# Nanobody Mutations Against a Glyoxalase-like Domain Protein

The target is a glyoxalase-like domain protein from Alphaproteobacteria.

Target sequence: MLKGAVLYAKSLENLTQFYLQIGGQITDERKGEFSAITNRGSELIILQAPSEIASQIVINDPPAIRSATPLKLILETSSIEDTLHEILKFGGRPVPGAKLWKFRQYLVQDIVDPEGNVVQLWQSE

Starting nanobody, numbered sequentially: QVQLVESGGALVQPGGSLRLSCAASGFTFPIEVLRWYRQAPGKEREWVAGMFAENGITSYEDSVKGRFTISRDDARNTVYLQMNSLKPEDTAVYYCNVLSDGNYWGQGTQVTVSS

Predicted complex (target, then binder):
């Protein structure tokens, strides 16, 4: 079983805020270094990219969608619709053209975080 | 050339209604997010309402929920903000904002709610 995932951030504060608003809970953190966020027992570690590396990362407005990354985080939610309302307030959006679809016993919606990372919202049917 | 032009701002009494319009033109890429912001004198610009263009899901700042409605007329390429039960604290310049291939802003329209 996966222990969790590591997500490198250009802005630790910006990404941490986003994932808290969509159902994450902070379990540990160190200012300027990392946030540990849980969702139903799995852990997402958001790491501040070192300043030399962070200065080379460009986040456009709107963020370019990192659709070529061969990995997507999965976030469980009790309601995709309620979560979409929350991400609208905090700078997230659904992936353009990505429709609500079914996979196994879940409804699935692809979304984009404030740094352009694609994640999936999974709602049990 | 992308242009957003707001209109409909006026002086109204408390309890009144206004409908703001934002005419959008020059977009060659799909519109993704439609938003309204406002800025009162001496205050920071604040988000008021938004809509995801593709699915029509809307969201509102708590102080306007139930009073304001964001909507869109695709045939006229226009975004609206229907404002009901207006209060003096709603006095501000209202800005239309559109996310597409970039982040675009209108120049604003003044709403004043006063006795």
């Amino acid at each position: 079983m996966l222990k969790g995932a590591v997500l490198y951030a250009k802005s630790l504060e910006n990404l941490t805020q986003f994932y808290l608003q969509i159902g994450g809970q902070i379990t540990d953190e160190r200012k300027g270094e990392f946030s540990a966020i849980t969702n139903r027992g799995s852990e997402l570690i958001i790491l501040q990219a070192p300043s030399e590396i962070a200065s080379q990362i460009v986040i456009n407005d709107p963020p370019a969608i990192r659709s070529a990354t061969p990995l997507k985080l999965i976030l469980e939610t009790s309601s995709i619709e309620d979560t979409l309302h929350e991400i609208l307030k905090f700078g997230g959006r659904p992936v353009p053209g990505a429709k609500l679809w079914k996979f196994r016993q879940y409804l699935v919606q692809d979304i984009v975080d404030p740094e352009g990372n694609v994640v999936q919202l999974w709602q049990s049917e | 050339q992308v242009q957003l032009v707001e209109s409909g701002g006026a002086l109204v009494q408390p309890g009144g209604s206004l409908r703001l319009s934002c005419a959008a033109s020059g977009f060659t890429f799909p519109i993704e997010v439609l938003r309204w912001y406002r800025q009162a004198p001496g205050k920071e610009r604040e988000w008021v309402a938004g809509m995801f263009a593709e699915n029509g899901i809307t969201s509102y700042e708590d102080s306007v929920k139930g009073r304001f409605t964001i909507s869109r007329d695709d045939a006229r390429n226009t975004v609206y903000l229907q404002m009901n039960s207006l209060k003096p604290e709603d006095t501000a310049v209202y800005y239309c904002n559109v996310l597409s291939d970039g982040n675009y802003w209108g120049q604003g329209t003044q709403v004043t709610v006063s006795s």

All structures and binding outcomes here are computed predictions, not measurements.

## Design 1

Problem: Binder Phe52 (CDR2) rests against target Leu84, Ile87, Leu88, Arg93 and Pro94; binder Asn103 (CDR3) hydrogen-bonds to target Asp61. Is this binder improved by p.Phe52Met with p.Asn103Pro?

Solution: It appears not; predicted binding worsens, and no reliable pose emerges. Methionine may cover the patch less well, and proline cannot donate a hydrogen bond.

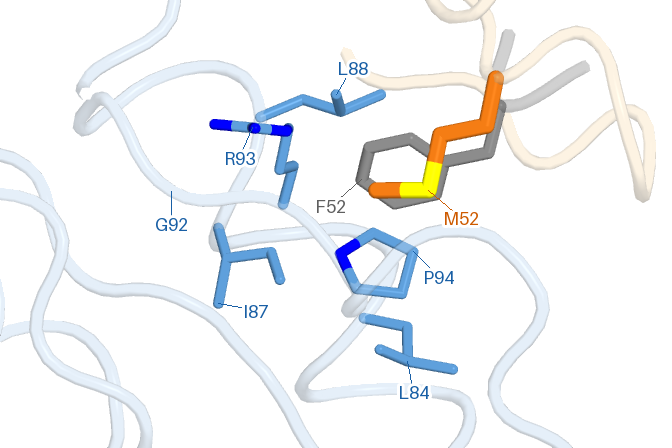
The p.Phe52Met site, old side chain gray and new orange, with target Leu84, Leu88 and Pro94 in blue. Each close-up shows one of several predicted models, with close polar atoms joined by dashes; the text counts only contacts that most of the models share.

## Design 2

Problem: Binder Phe52 covers that largely hydrophobic patch, while Ser59 contacts target Leu88 and Lys89. Would discarding p.Phe52Asn with p.Ser59Asn mean missing a better binder?

Solution: No, drop it; modelled binding declines. The placement is uncertain, but polar asparagine plausibly makes a poor substitute for a ring among leucines.

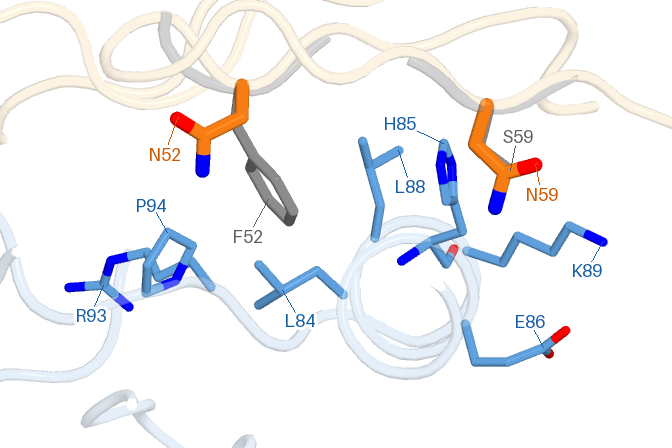
Mutations p.Phe52Asn and p.Ser59Asn, overlaid on the earlier pose, with target Leu84, Leu88 and Lys89.

## Design 3

Problem: Binder Glu54 (CDR2) forms a salt bridge with target Lys99 and hydrogen-bonds to the target's Gly97 backbone; binder Asn103 engages target Asp61. Is p.Glu54Lys with p.Asn103Asp likely to strengthen binding?

Solution: No, it is predicted to weaken it. No dependable structure results, but each mutation could bring like charges together.

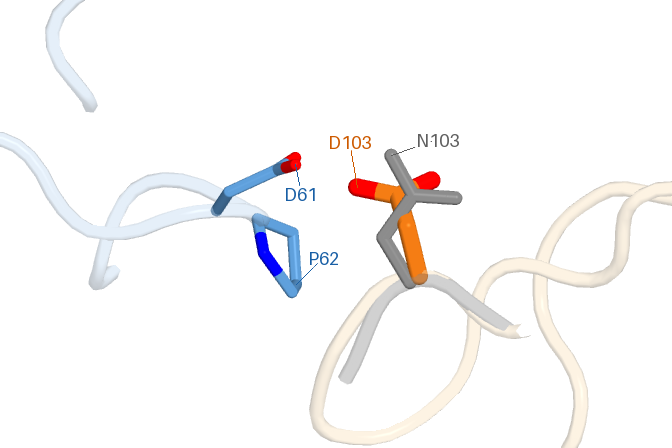
Mutation p.Asn103Asp, overlaid on the earlier pose, with target Asp61 and Pro62.

## Design 4

Problem: In the binder's CDR3, Asp101 grazes target Pro62 and Asn103 bonds to target Asp61. Does p.Asp101Thr with p.Asn103Asp enhance affinity over the running best?

Solution: No, predicted affinity is diminished, with the pose unresolved. Both designs containing Asp103 lose, suggesting repulsion from target Asp61, though neither isolates it.

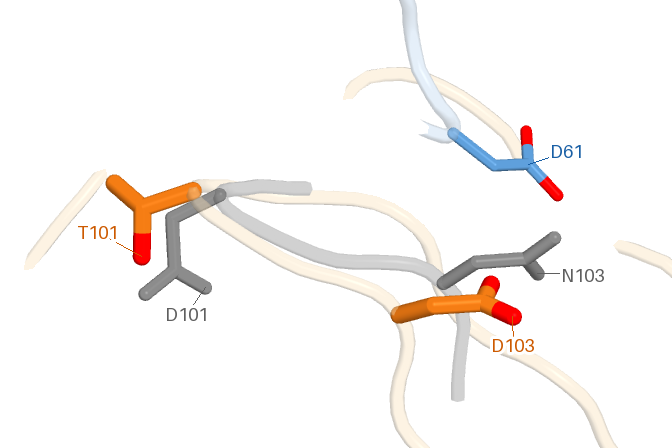
Mutations p.Asp101Thr and p.Asn103Asp with target Asp61.

## Design 5

Problem: Binder Gly50 (CDR2) brushes target Leu88, and binder Leu99 (CDR3) leans on target Pro62. Does p.Gly50Asn with p.Leu99Met render the binder less effective?

Solution: Yes, it is predicted to be less effective. Without trustworthy contacts, a polar amide beside target Leu88 is only one possible cause.

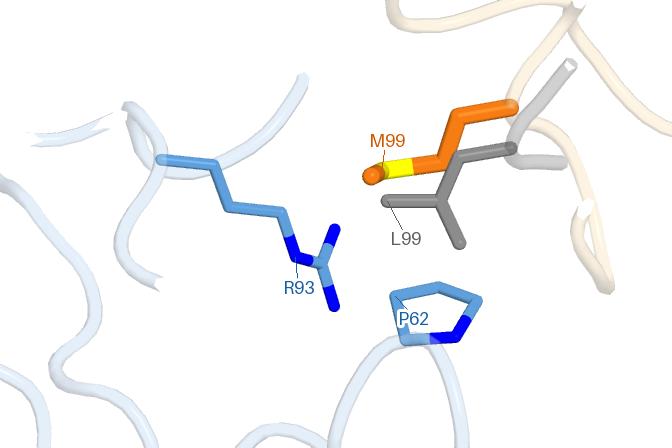
Mutation p.Leu99Met with target Pro62 and Arg93.

## Design 6

Problem: Binder Met51 scarcely reaches target Leu88, while neighbouring Phe52 spans the hydrophobic patch. Would p.Met51Lys with p.Phe52Val hurt binding?

Solution: Yes, it is predicted to hurt, and no convincing complex forms. Valine may be too short, or lysine may unsettle CDR2.

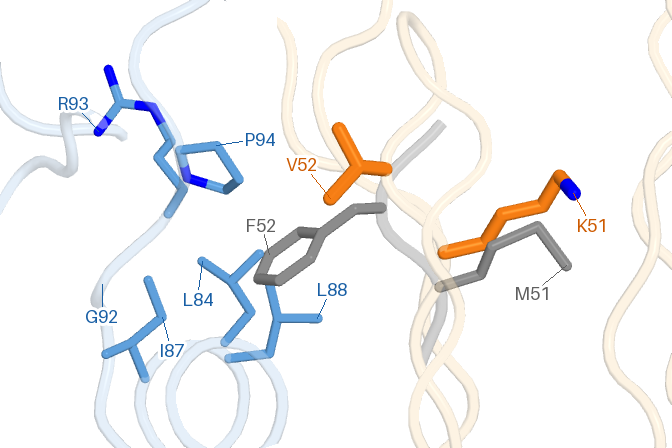
Mutations p.Met51Lys and p.Phe52Val with target Leu84, Leu88 and Pro94.

## Design 7

Problem: Binder Val33 (CDR1) has no consistent target contact. Is this binder improved by p.Val33Lys?

Solution: It appears not; computed binding worsens. The geometry is unreliable, but a long, positive side chain may fit poorly near target Leu88 and Arg93.

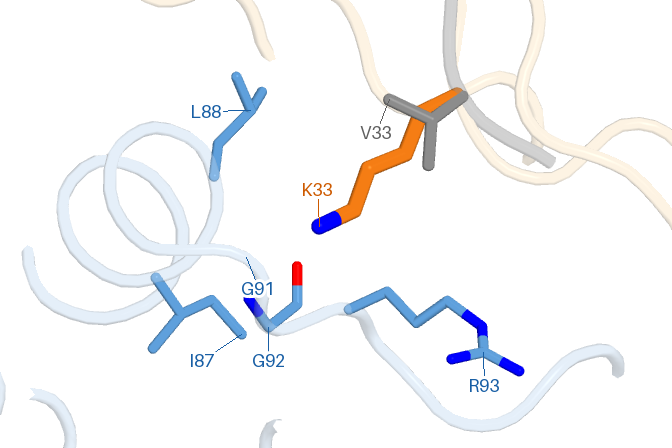
Mutation p.Val33Lys, overlaid on the earlier pose, with target Leu88 and Arg93.

## Design 8

Problem: Binder Ser59 sits against target Leu88 and Lys89. Would dropping p.Ser59Lys forfeit a better binder?

Solution: No; predicted binding declines, without a settled pose. Lysine may crowd the site or repel target Lys89. The starting nanobody remains the running best.

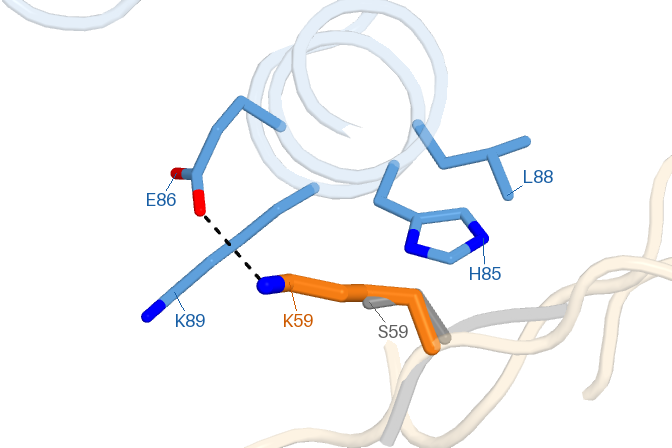
Mutation p.Ser59Lys with target His85, Leu88 and Lys89.

## Design 9

Problem: Binder Asn55 (CDR2) lightly contacts target Leu84 and Pro94. Is p.Asn55Ile likely to strengthen binding?

Solution: Yes, stronger binding is predicted, and Ile55 is carried forward. The contacts stay light and do not explain the gain, though isoleucine probably suits these nonpolar neighbours better than an amide.

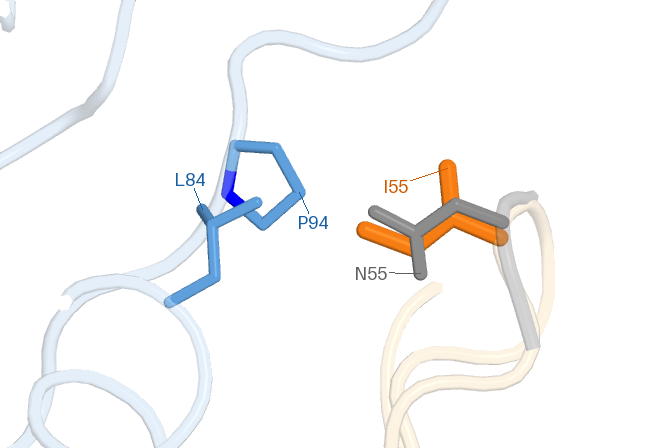
Mutation p.Asn55Ile with target Leu84 and Pro94.

## Design 10

Problem: Binder Ile55 now skims target Leu84 and Pro94. Does the p.Ile55Phe variant show enhanced affinity over the running best?

Solution: No, computed affinity is greatly diminished, and the docking is uncertain. Hydrophobicity alone seems insufficient: the ring may be too bulky where isoleucine fits.

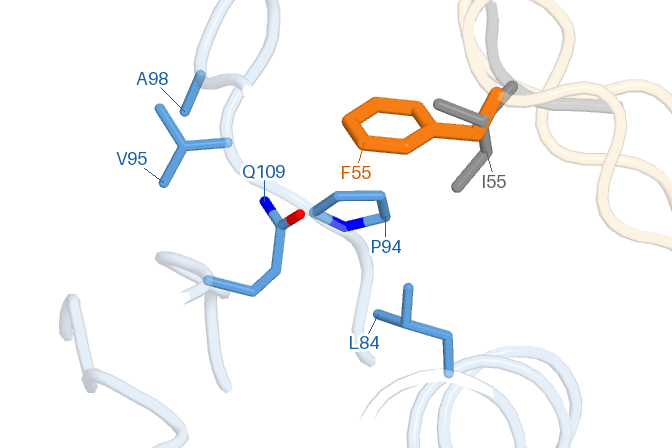
Mutation p.Ile55Phe with target Leu84, Pro94 and Gln109.

## Design 11

Problem: Binder Glu32 (CDR1) forms a salt bridge with target Arg93 and contacts Pro96; binder Gly50 grazes target Leu88. Does p.Glu32Ser with p.Gly50Val render the binder less effective?

Solution: No, it is predicted to be more effective and becomes the running best. In a shifted pose, Ser32 hydrogen-bonds to the target's Pro94 backbone, and binder Val50 and Val33 press against target Leu88. Binder Pro30 meets target Pro96, and binder Ile31 bonds backbone to backbone with target Gly97. These gains may outweigh losing the salt bridge, binder Trp47's packing and Phe52's contact with target Ile87. Neither mutation can be credited alone.

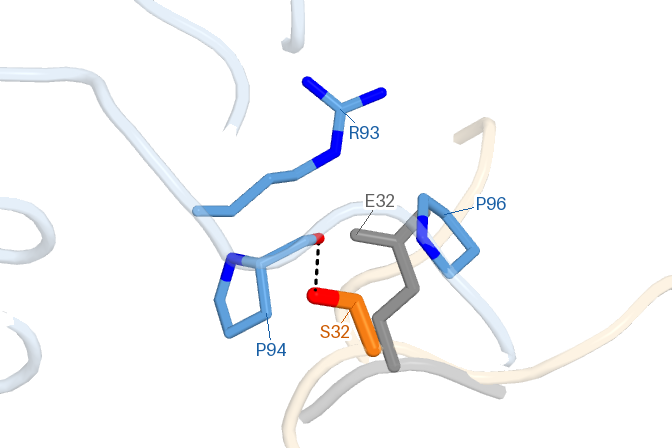
Mutation p.Glu32Ser, with the old binder overlaid on the new pose, near target Arg93, Pro94 and Pro96.

## Design 12

Problem: Binder Arg35 (CDR1) just reaches target Leu88; binder Phe52 lies against target Leu84, Leu88 and Pro94. Would p.Arg35Thr with p.Phe52Tyr hurt binding?

Solution: Yes, it is expected to hurt. Tyr52 keeps the packing and adds hydrogen bonds to the target backbone at Leu84 and His85, while Thr35 makes no lasting contact. Burying the hydroxyl or losing arginine may cost more than those bonds return.

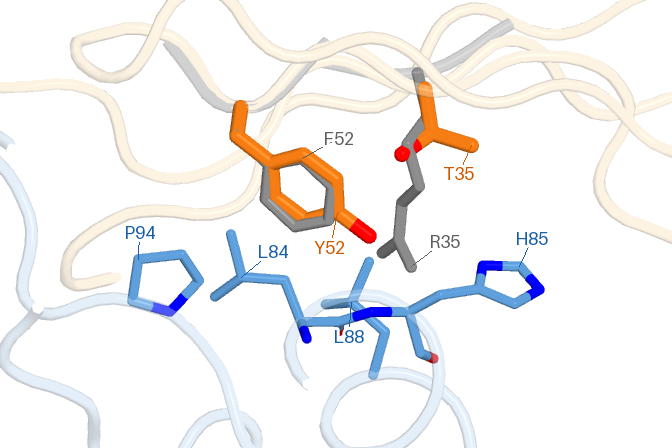
Mutations p.Arg35Thr and p.Phe52Tyr with target Leu84, His85 and Leu88.

## Design 13

Problem: Binder Ser32 bonds to the target's Pro94 backbone, and binder Thr58 (CDR2) brushes target Glu81. Is this binder improved by p.Ser32Asp with p.Thr58Tyr?

Solution: It appears not; predicted binding worsens sharply, leaving no credible pose. One possible reason is that aspartate cannot donate serine's hydrogen bond.

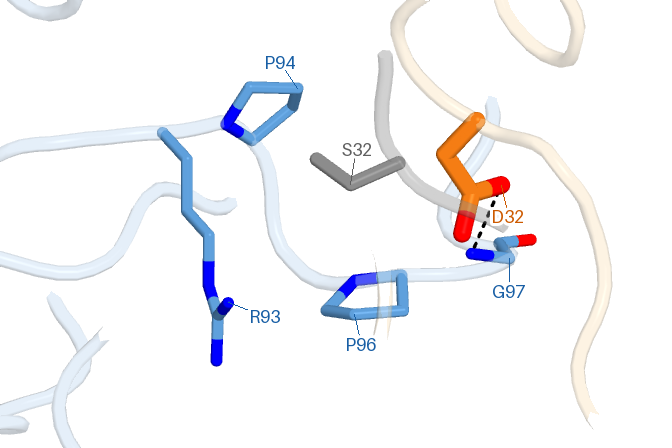
Mutation p.Ser32Asp with target Arg93, Pro94 and Pro96.

## Design 14

Problem: Binder Phe52 covers target Leu84, Leu88 and Pro94; binder Glu54 rests on target Gly97 and Lys99. Would discarding p.Phe52Tyr with p.Glu54Asp mean missing a better binder?

Solution: No, drop it; modelled binding declines steeply. The new contacts are unresolved, but the added hydroxyl, the shorter acid or both may fit poorly.

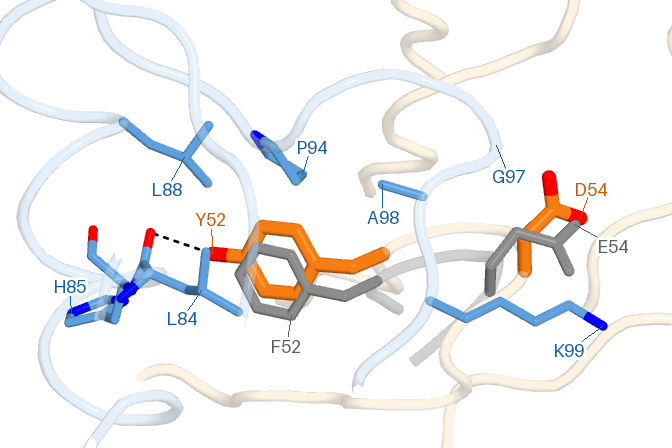
Mutations p.Phe52Tyr and p.Glu54Asp with target Leu84, Leu88, Gly97 and Lys99.

## Design 15

Problem: Binder Val50 presses on target Leu88, and binder Thr58 grazes target Glu81. Is p.Val50Gly with p.Thr58Tyr likely to strengthen binding?

Solution: Yes, a large gain is predicted, making this the running best. Gly50 and Tyr58 only skim target Leu88 and His85, respectively. The pose shifts, however: binder Arg35 now lies against target Leu88 and hydrogen-bonds to the backbone of Ile87 and Leu88. Binder Pro30 loses its packing, and Ile31 and Ser32 their hydrogen bonds.

Removing valine may make room for Arg35. Yet Val50 belongs to an earlier winner and Tyr58 to an earlier loser, so their separate effects remain unclear.

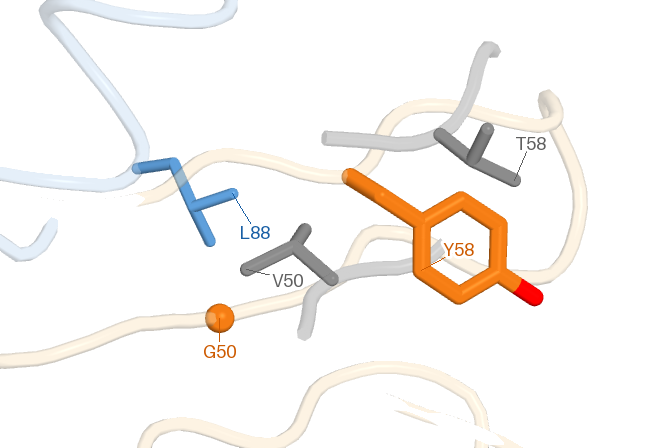
Mutations p.Val50Gly and p.Thr58Tyr with target Leu88.

## Design 16

Problem: Binder Met51 has only marginal contact with target Leu88. Does the p.Met51Ser variant show enhanced affinity over the running best?

Solution: No, predicted affinity is greatly diminished. Ser51's contact is equally marginal, and binder Val33 gains contact with target Arg93. But binder Arg35 loses its packing against target Leu88 and its bonds to the Ile87 and Gly92 backbone. Methionine probably supports the interface indirectly.

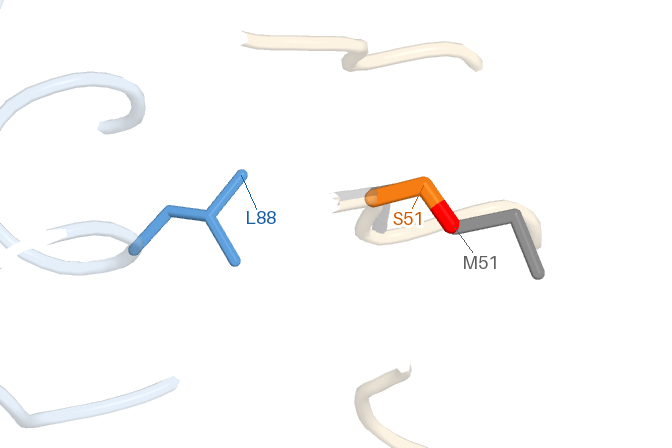
Mutation p.Met51Ser with target Leu88.

## Design 17

Problem: Binder Tyr58 brushes target His85, and the backbone of binder Ser100 (CDR3) hydrogen-bonds to target Arg93. Does p.Tyr58Leu with p.Ser100Val render the binder less effective?

Solution: Yes, far less effective, according to the prediction. No clear pose explains why; branched valine might distort CDR3, or leucine might alter CDR2.

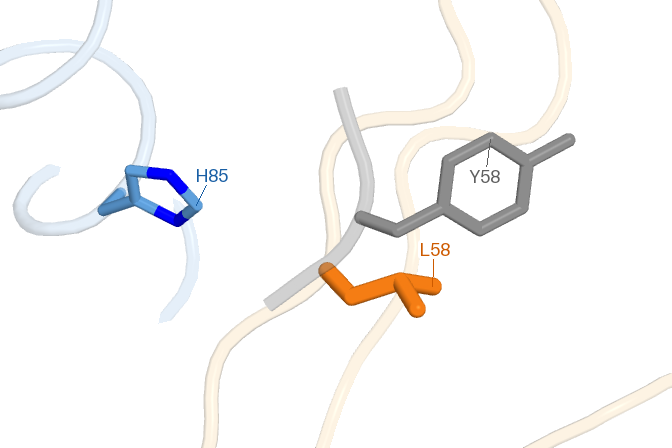
Mutation p.Tyr58Leu with target His85.

## Design 18

Problem: Binder Glu54 bonds to the target's Gly97 backbone; binder Ser59 hydrogen-bonds to target His85 and nestles against it and Leu88. Would p.Glu54Asp with p.Ser59Gly hurt binding?

Solution: Yes, it is predicted to hurt badly. Asp54 keeps its bond, but Gly59 retains only glancing contact. Although binder Ile57 and the Tyr58 backbone pick up target His85, binder Arg35 loses the same contacts as in Design 16. Its loosened hold may again be responsible.

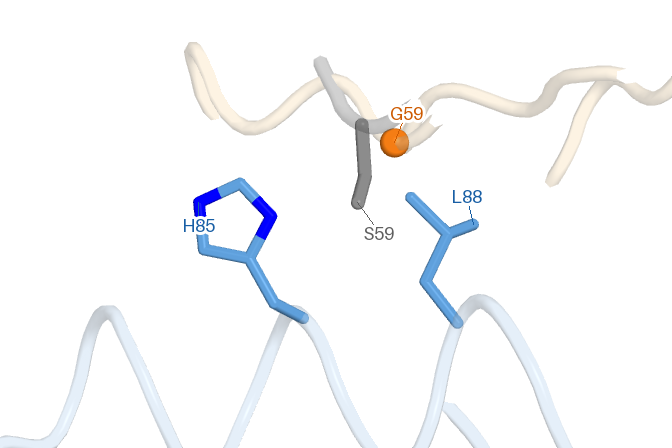
Mutation p.Ser59Gly with target His85 and Leu88.

## What this target wants

Design 15 is best overall, carrying p.Glu32Ser, p.Asn55Ile and p.Thr58Tyr. It is predicted to bind far better than the start, with a confidently modelled interface.

Final sequence: QVQLVESGGALVQPGGSLRLSCAASGFTFPISVLRWYRQAPGKEREWVAGMFAEIGIYSYEDSVKGRFTISRDDARNTVYLQMNSLKPEDTAVYYCNVLSDGNYWGQGTQVTVSS

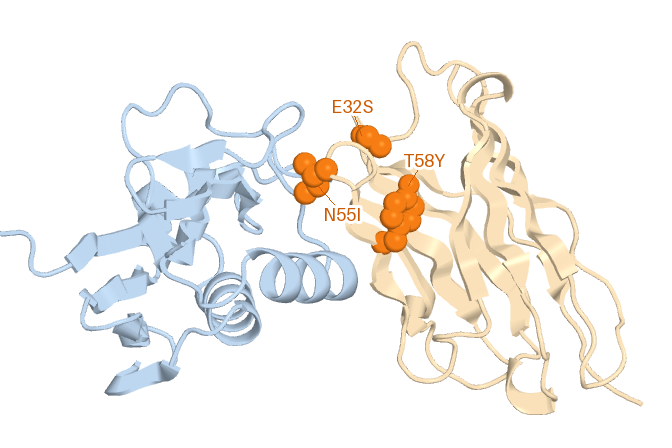
The final complex, target pale blue and binder pale orange, with side chains differing from the start as orange spheres.

The predictions favor covering the target's Leu84, Leu88 and Pro94 patch with hydrophobic binder side chains: aromatic Phe52 and framework Trp47, alongside aliphatic Ile55 and Ile57. Around this patch they favor hydrogen bonds from the binder: long Arg35 to the target backbone at Ile87, Leu88 and Gly92, Glu54 to target Gly97, small Ser59 to target His85, the Ser100 backbone to target Arg93, and neutral Asn103 to target Asp61. Binder Met51, and Gly50 paired with Tyr58, seem to matter despite little direct contact.

In the binder, the predictions disfavor lysine at 33 or 59, phenylalanine at 55 and serine at 51. Every replacement of Phe52, Glu54 or Asn103 also fares worse, though always alongside another mutation.